The nanobody covered a largely helical surface of its target, a DUF3572 domain-containing protein from Alphaproteobacteria. Hydrophobic side chains ran along the target's N-terminal helix, with polar and acidic groups beside them and a loop at one edge.

Target sequence: MNQELADITALQAVAYLLSDEKRISWLLGETGLSSDELRLSPDNPDILAGILDFLLAHEEILIDFCACNELDPNLLQQIRPFFPGAYQEFHTP

Starting nanobody, numbered sequentially along the chain: QVQLQESGGGLVQPGGSLRLSCAASGSTRTFNLMGWYRQDPGKGRELVALITSNGVPLYAGSVKGRFTISRDNAKNTVYLEMSSLKPEDTAVYYCNAHLILSSYSAETFWGQGTQVTVSS

Backbone model:
């Protein structure tokens, strides 16, 4: 697993979610992401992290995304650490 | 072996239109992601638009509503139709394409760039 594959997969996820207006509203309400930031800089690493967290929290949507893009659903868990916030809930020495 | 050939750049007046094309050669596979980035002198490349293999676009906010990305998988070609052009759109536009090779590897390819200048 490398950064390049992680970046490509995350960008596919942003494209997928931004194509569905109902899911955009749910995403913004749940993640607290700014609508302006999402639209202005969709490749921002913080945006990508939030997109991945949303998919990982919603199995129905995750499975559909992966089917649409011929991806293994386990891939999204594996790429999450490549993006910001993997350590934000925990302080390590 | 994979080569991306850009075309369609040039000089245009504000409010004008251009159509960029980028044809990929050297691969029989459909690219997982194709698109366009742009770069001002002295700055990094910024996303303009990307499109997935099944035709789902992603746009930077600064171009949404003015630019349209599309692709022709049979020709391995991506297009950017640019309208309502502004001086701020002046940049070198780079085509790129991505192939996912396996569950742990991918390749990224870049074109040489084409200049778009929006000036009165």
């Amino acid at each position: 697993m490398n950064q390049e594959l992680a970046d490509i997969t995350a960008l596919q996820a942003v494209a997928y979610l931004l194509s569905d207006e109902k899911r955009i509203s749910w995403l913004l309400g749940e993640t607290g992401l700014s609508s302006d930031e999402l639209r202005l800089s969709p490749d921002n690493p913080d945006i990508l992290a939030g997109i991945l967290d949303f998919l990982l929290a919603h199995e129905e949507i995750l499975i559909d995304f992966c089917a649409c893009n011929e991806l293994d659903p386990n891939l999204l868990q594996q790429i999450r650490p490549f993006f910001p916030g993997a350590y934000q809930e925990f302080h390590t020495p | 072996q994979v080569q991306l050939q850009e075309s369609g750049g040039g000089l245009v007046q504000p409010g004008g239109s251009l159509r960029l094309s980028c044809a990929a050669s050297g691969s029989t596979r459909t690219f997982n992601l194709m698109g366009w980035y742009r770069q001002d002198p002295g700055k990094g490349r910024e996303l303009v638009a990307l499109i997935t293999s099944n035709g789902v676009p992603l746009y930077a906010g600064s171009v949404k509503g003015r630019f349209t990305i599309s692709r022709d998988n049979a020709k391995n070609t991506v297009y950017l139709e640019m309208s309502s052009l502004k001086p701020e759109d002046t940049a070198v536009y780079y085509c790129n394409a991505h192939l996912i090779l396996s569950s742990y590897s991918a390749e990224t390819f870049w074109g040489q760039g084409t200049q778009v200048t929006v000036s009165s």

All complexes were computer models, and all binding outcomes were predictions rather than measurements.

At the start, the binder's CDR3 lay over target E4, L5 and I8, while L33 in CDR1 and L50 in CDR2 met target L11. Further along, binder V56 rested on target A15, and binder L58 on target V14, A15 and P42. The framework reached target R39, L40 and D43. Each variant was built on, and compared with, the best design so far, called the current lead.

The first variant was L33V/T108H. Binder L33 had packed against target L11, and T108 in CDR3 had hydrogen-bonded to target E4. In the presence of these changes, predicted binding appeared diminished. H108 still hydrogen-bonded to E4, but V33 touched target I8 and Q12 instead of L11. Valine may have been too short, though either change could have been responsible.

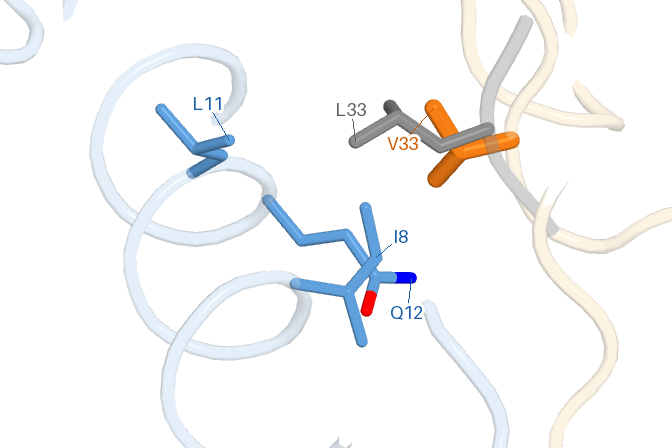
L33V beside target I8, L11 and Q12, with the old side chain gray, the new one orange and target residues blue. These views use one predicted model apiece and draw its polar contacts as dashes; some don't hold up in repeat predictions, and the text doesn't count them.

L50I/P57F altered CDR2, where L50 had contacted target L11 and P57 had grazed target A15. Its predicted binding was judged far worse than the current lead's. Both new residues kept similar contacts, and a few others formed elsewhere, but binder G61 lost its backbone hydrogen bond with target L40. Isoleucine's branching or the loss of a rigid proline may have shifted CDR2.

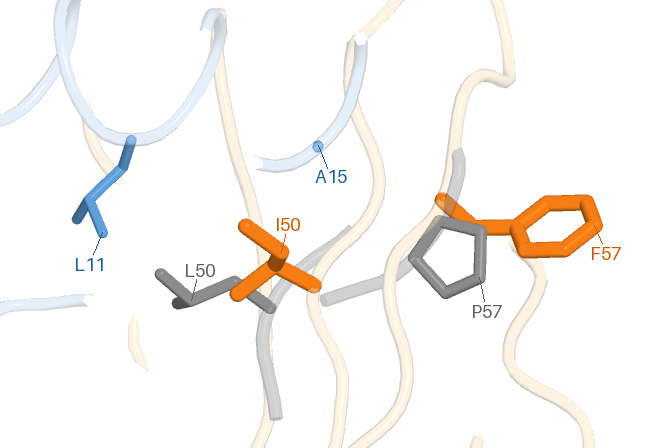
L50I/P57F with target L11 and A15.

A106M lengthened a CDR3 residue that had sat against target L5. After this change, the modeled binder likely bound more loosely. Methionine reached target E4, L5 and I8, but binder L33 lost target L11, I100 lost target I8, and G61 lost its hydrogen bond with target R39. A larger side chain can gain contacts while displacing its neighbors, as probably happened here.

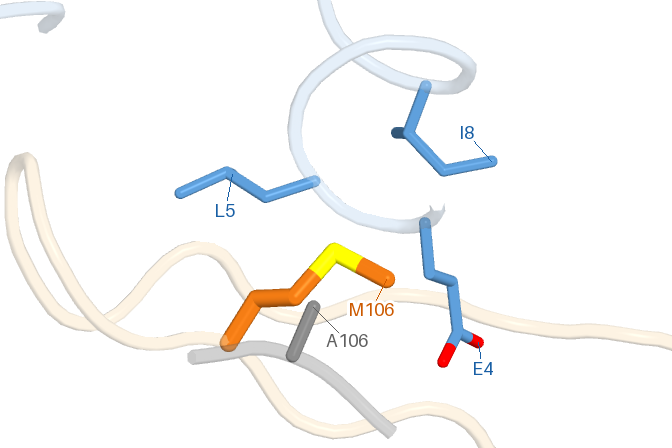
A106M with target E4, L5 and I8.

E107G removed a CDR3 side chain that had only brushed target E4. With it, predicted binding appeared weaker. Glycine remained at the fringe of target E4 and I8, so the contacts did not explain the result. Added loop flexibility was one possibility.

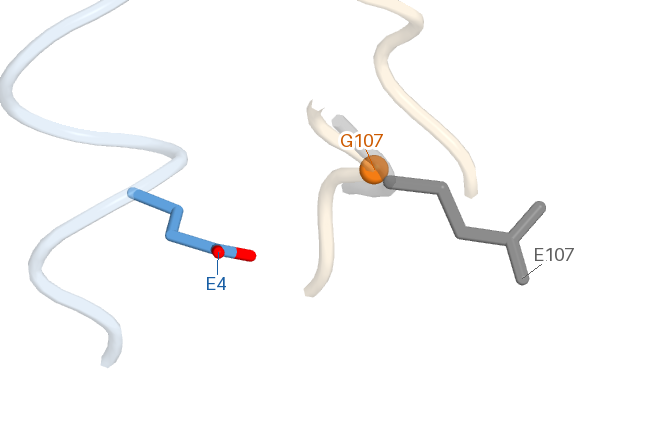
E107G near target E4.

Y104H/A106P changed two CDR3 residues: Y104 had lightly touched target M1, N2 and L5, and A106 had leaned on L5. The variant's predicted binding was judged far worse. The model could not place the binder reliably, leaving no new contacts to interpret. Proline may have constrained the loop unfavorably, but its effect could not be separated from histidine's.

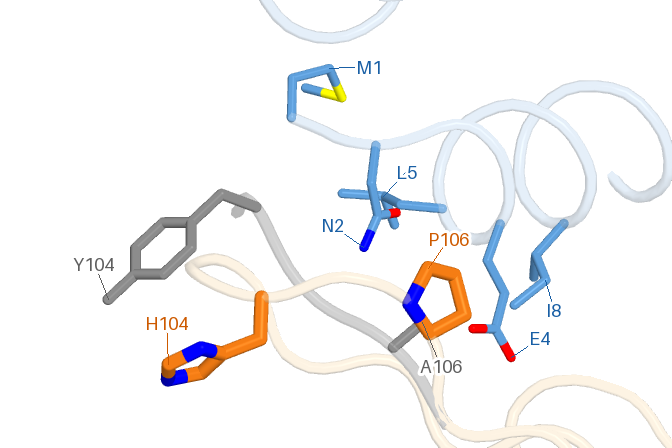
Y104H/A106P overlaid on the current lead's pose, with target M1, N2, E4, L5 and I8.

N54G/Y59A trimmed two CDR2 residues, N54 at the edge of target C68 and N69, and Y59 at the edge of target R39 and P42. Afterward, the modeled binder likely held less tightly. G54 made no consistent contact, while A59 stayed marginal. Either original side chain may have supported the shape of CDR2.

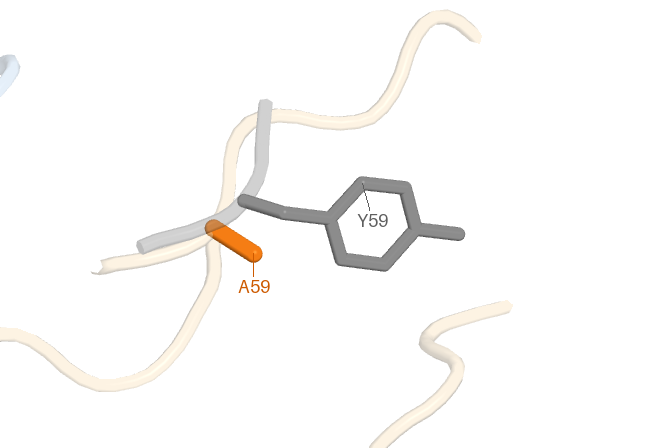
Y59A, with no target residue near enough to be drawn.

In L58Y/Y104F, the old leucine had nestled among target V14, A15 and P42, and the old tyrosine had skimmed the target's N-terminus. In the presence of this pair, predicted binding appeared greatly diminished. No dependable binding orientation emerged. A ring at 58 may have crowded the target, although the hydroxyl lost at 104 could also have mattered.

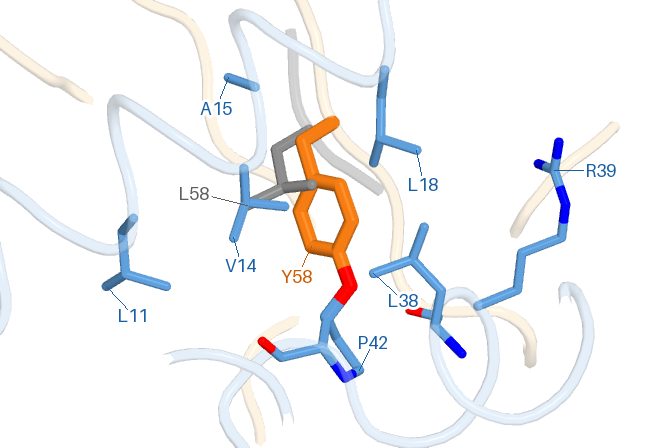
L58Y among target L11, V14, A15, L18, R39 and P42.

L33K put a charge in place of the leucine resting on target L11. Its predicted binding was judged far worse, and the complex could not be modeled with confidence. Burying a charge against hydrophobic residues is costly, which probably counted against lysine.

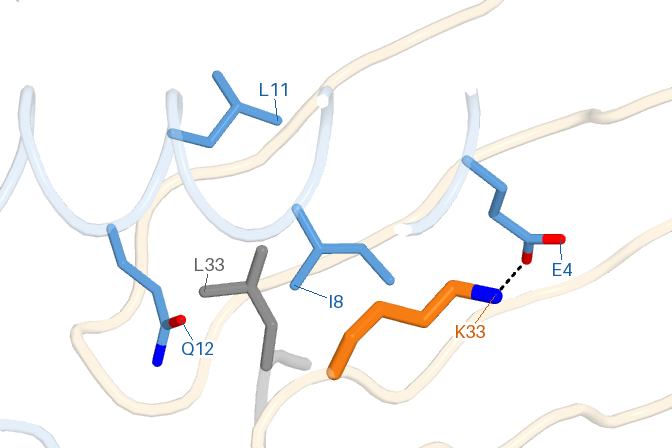
L33K with target E4, I8, L11 and Q12.

S103N/T108V returned to CDR3. S103 had been in slight contact with target M1, L5 and L75, and T108 had hydrogen-bonded to target E4. After these changes, the modeled binder likely bound tighter, and the variant became the current lead. N103 remained peripheral, now also near target D72, while V108 packed against E4 without the hydrogen bonds. Binder N32 and L33 gained contact with target I8, and Y104 formed a backbone hydrogen bond with target M1. Exposed hydrogen bonds compete with water, so trading them for closer packing may have helped, but neither change was tested alone.

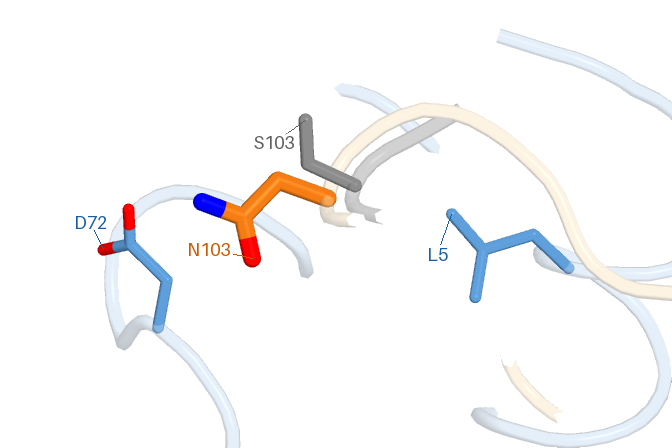
S103N with target L5 and D72.

L33N replaced a leucine that now touched both target I8 and L11. With asparagine there, predicted binding appeared reduced. N33 contacted only target Q12, binder L50 lost target L11, and the new contacts of binder N32 and Y104 with target I8 and M1 disappeared. A small polar amide seemed a poor cover for this hydrophobic patch.

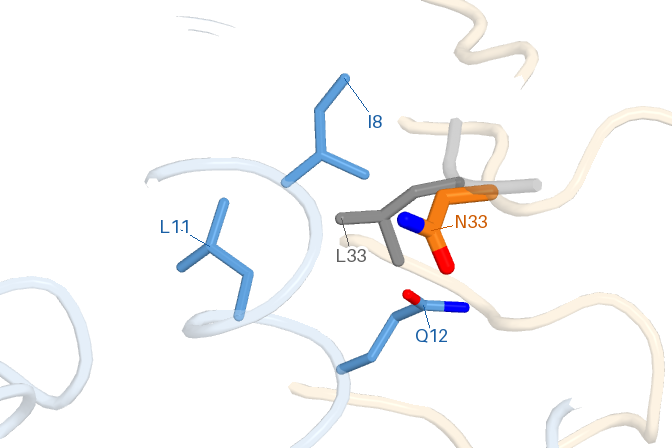
L33N with target I8, L11 and Q12.

H98W/A106I enlarged two CDR3 residues. H98 had lain against target I8, while A106 had touched target E4 and L5 and hydrogen-bonded through its backbone to target N2. Predicted binding was judged far worse than the current lead's. The model found no convincing placement. Crowding was plausible, as with methionine at 106, though the tryptophan could also have caused it.

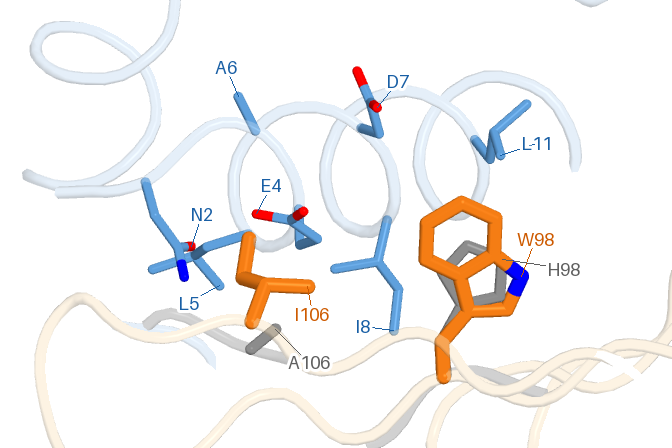
H98W/A106I superimposed on the current lead's pose, with target N2, E4, L5, D7, I8 and L11.

L33F/I100W introduced rings where binder L33 had met target I8 and L11, and I100 in CDR3 had met target L5 and I8. After these changes, the modeled binder likely bound much more loosely. Its position on the target became uncertain. Both old residues shared I8, so there may have been too little room for one or both rings.

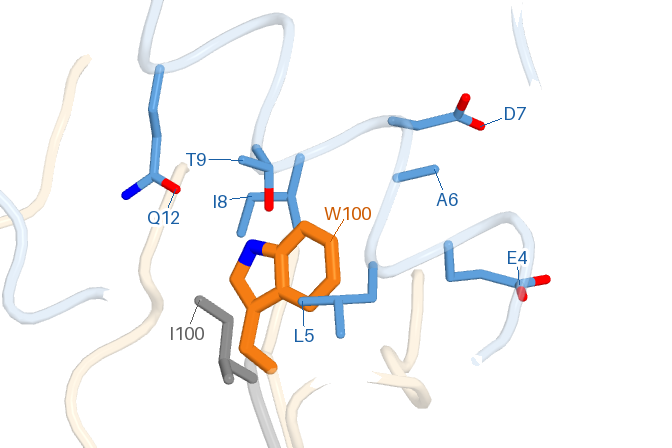
I100W overlaid on the current lead's pose, with target E4, L5, D7, I8, T9 and Q12.

L58W changed only the leucine lying among target V14, A15 and P42. In its presence, predicted binding appeared sharply diminished, and no reliable complex was obtained. Together with the earlier tyrosine variant, this suggested a niche sized for leucine and too tight for a large ring.

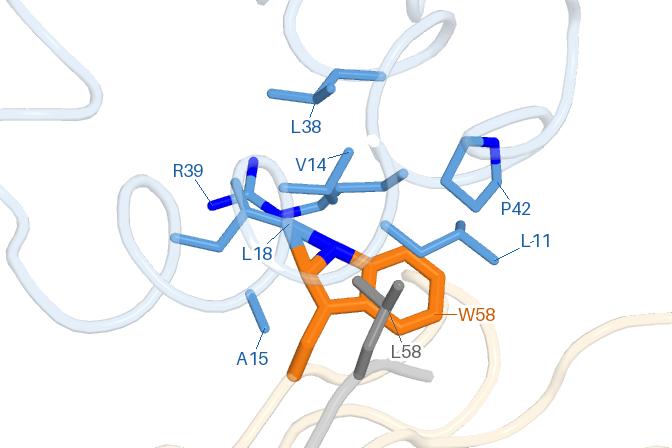
L58W among target L11, V14, A15, L18, R39 and P42.

H98R replaced the histidine lying against target I8. Its predicted binding was judged better, and it became the current lead, carrying S103N/T108V forward. Arginine kept the I8 contact and binder L33 added target Q12, although binder N32 lost target I8, and Y104 and A106 lost backbone hydrogen bonds to target N2. Arginine's flexible stem can pack against a hydrophobic residue while its charge stays exposed. That charge may have suited nearby target D7, but no salt bridge was identified.

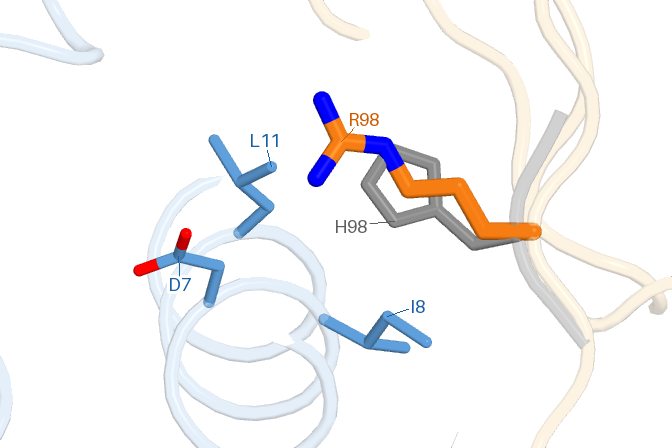
H98R with target D7, I8 and L11.

S105H changed a CDR3 serine that had grazed target N2 and L5. Afterward, the modeled binder likely bound about as before, so the change was not kept. H105 hydrogen-bonded to target N2, and binder A106 regained its backbone bond to the same residue. Bonds at this probably exposed edge may have offered little advantage over bonds to water.

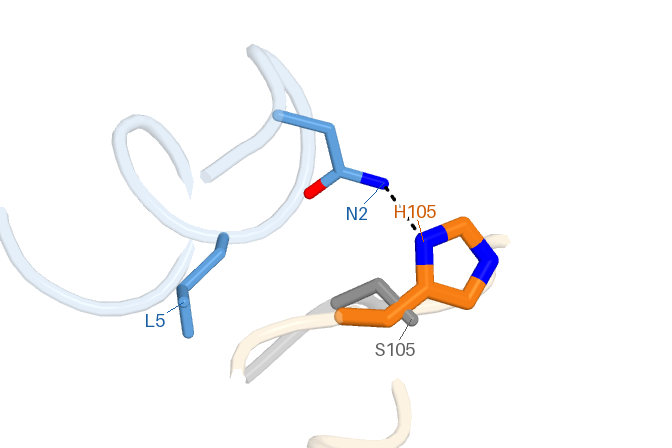
S105H with target N2 and L5.

L33V was then tried alone, replacing a leucine that spanned target I8, L11 and Q12. In its presence, predicted binding appeared diminished. Valine kept only Q12, and the contact that binder R98 gained with target L11 apparently did not compensate. Hydrophobicity alone thus seemed insufficient at 33 without leucine's reach.

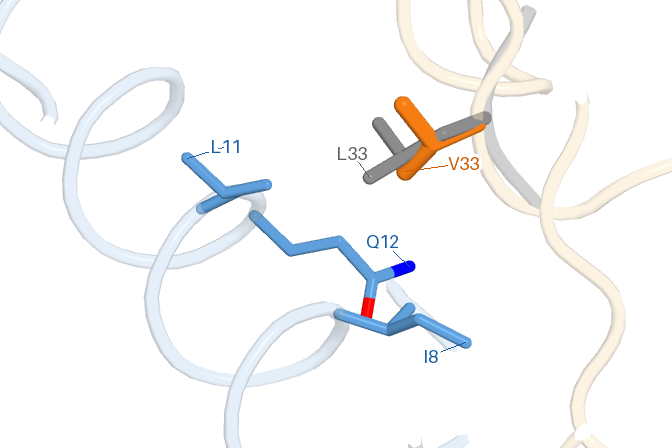
L33V with target I8, L11 and Q12.

The best design overall carried H98R/S103N/T108V. It was predicted to bind far better than the starting nanobody, with a confidently modeled interface.

Final sequence: QVQLQESGGGLVQPGGSLRLSCAASGSTRTFNLMGWYRQDPGKGRELVALITSNGVPLYAGSVKGRFTISRDNAKNTVYLEMSSLKPEDTAVYYCNARLILSNYSAEVFWGQGTQVTVSS

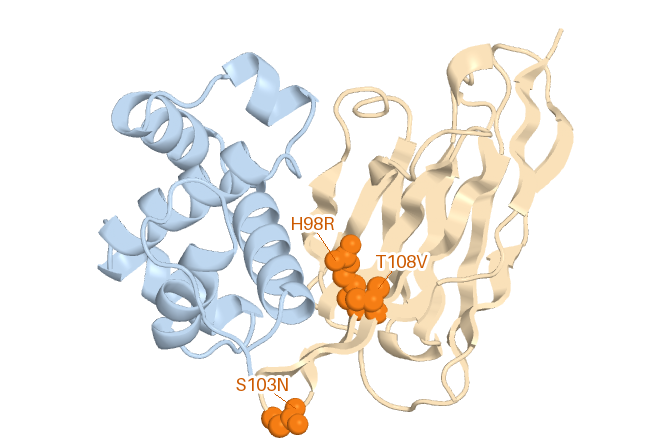
The whole final complex, with the target pale blue, the binder pale orange and side chains that differ from the start as orange spheres.

For this target, the predictions favored medium-sized aliphatic side chains along the hydrophobic face of the helix. Binder L33 covered target I8, L11 and Q12, binder L50 shared L11, binder I100 covered L5 and I8, and binder V56 and L58 covered A15, with L58 also reaching V14 and P42. Around these, binder L47 met target D43, and binder N54 and G61 hydrogen-bonded to the backbones of target C68 and L40. In CDR3, the predictions favored arginine at 98, a small alanine at 106, and valine at 108 paired with asparagine at 103.

They disfavored shorter, polar or charged residues at binder position 33, large rings at 58, extra bulk at 106 and glycine at 107. Additional hydrogen bonds to target N2 brought no predicted gain, and new contacts tended not to help when they came at the expense of existing packing on target I8 and L11.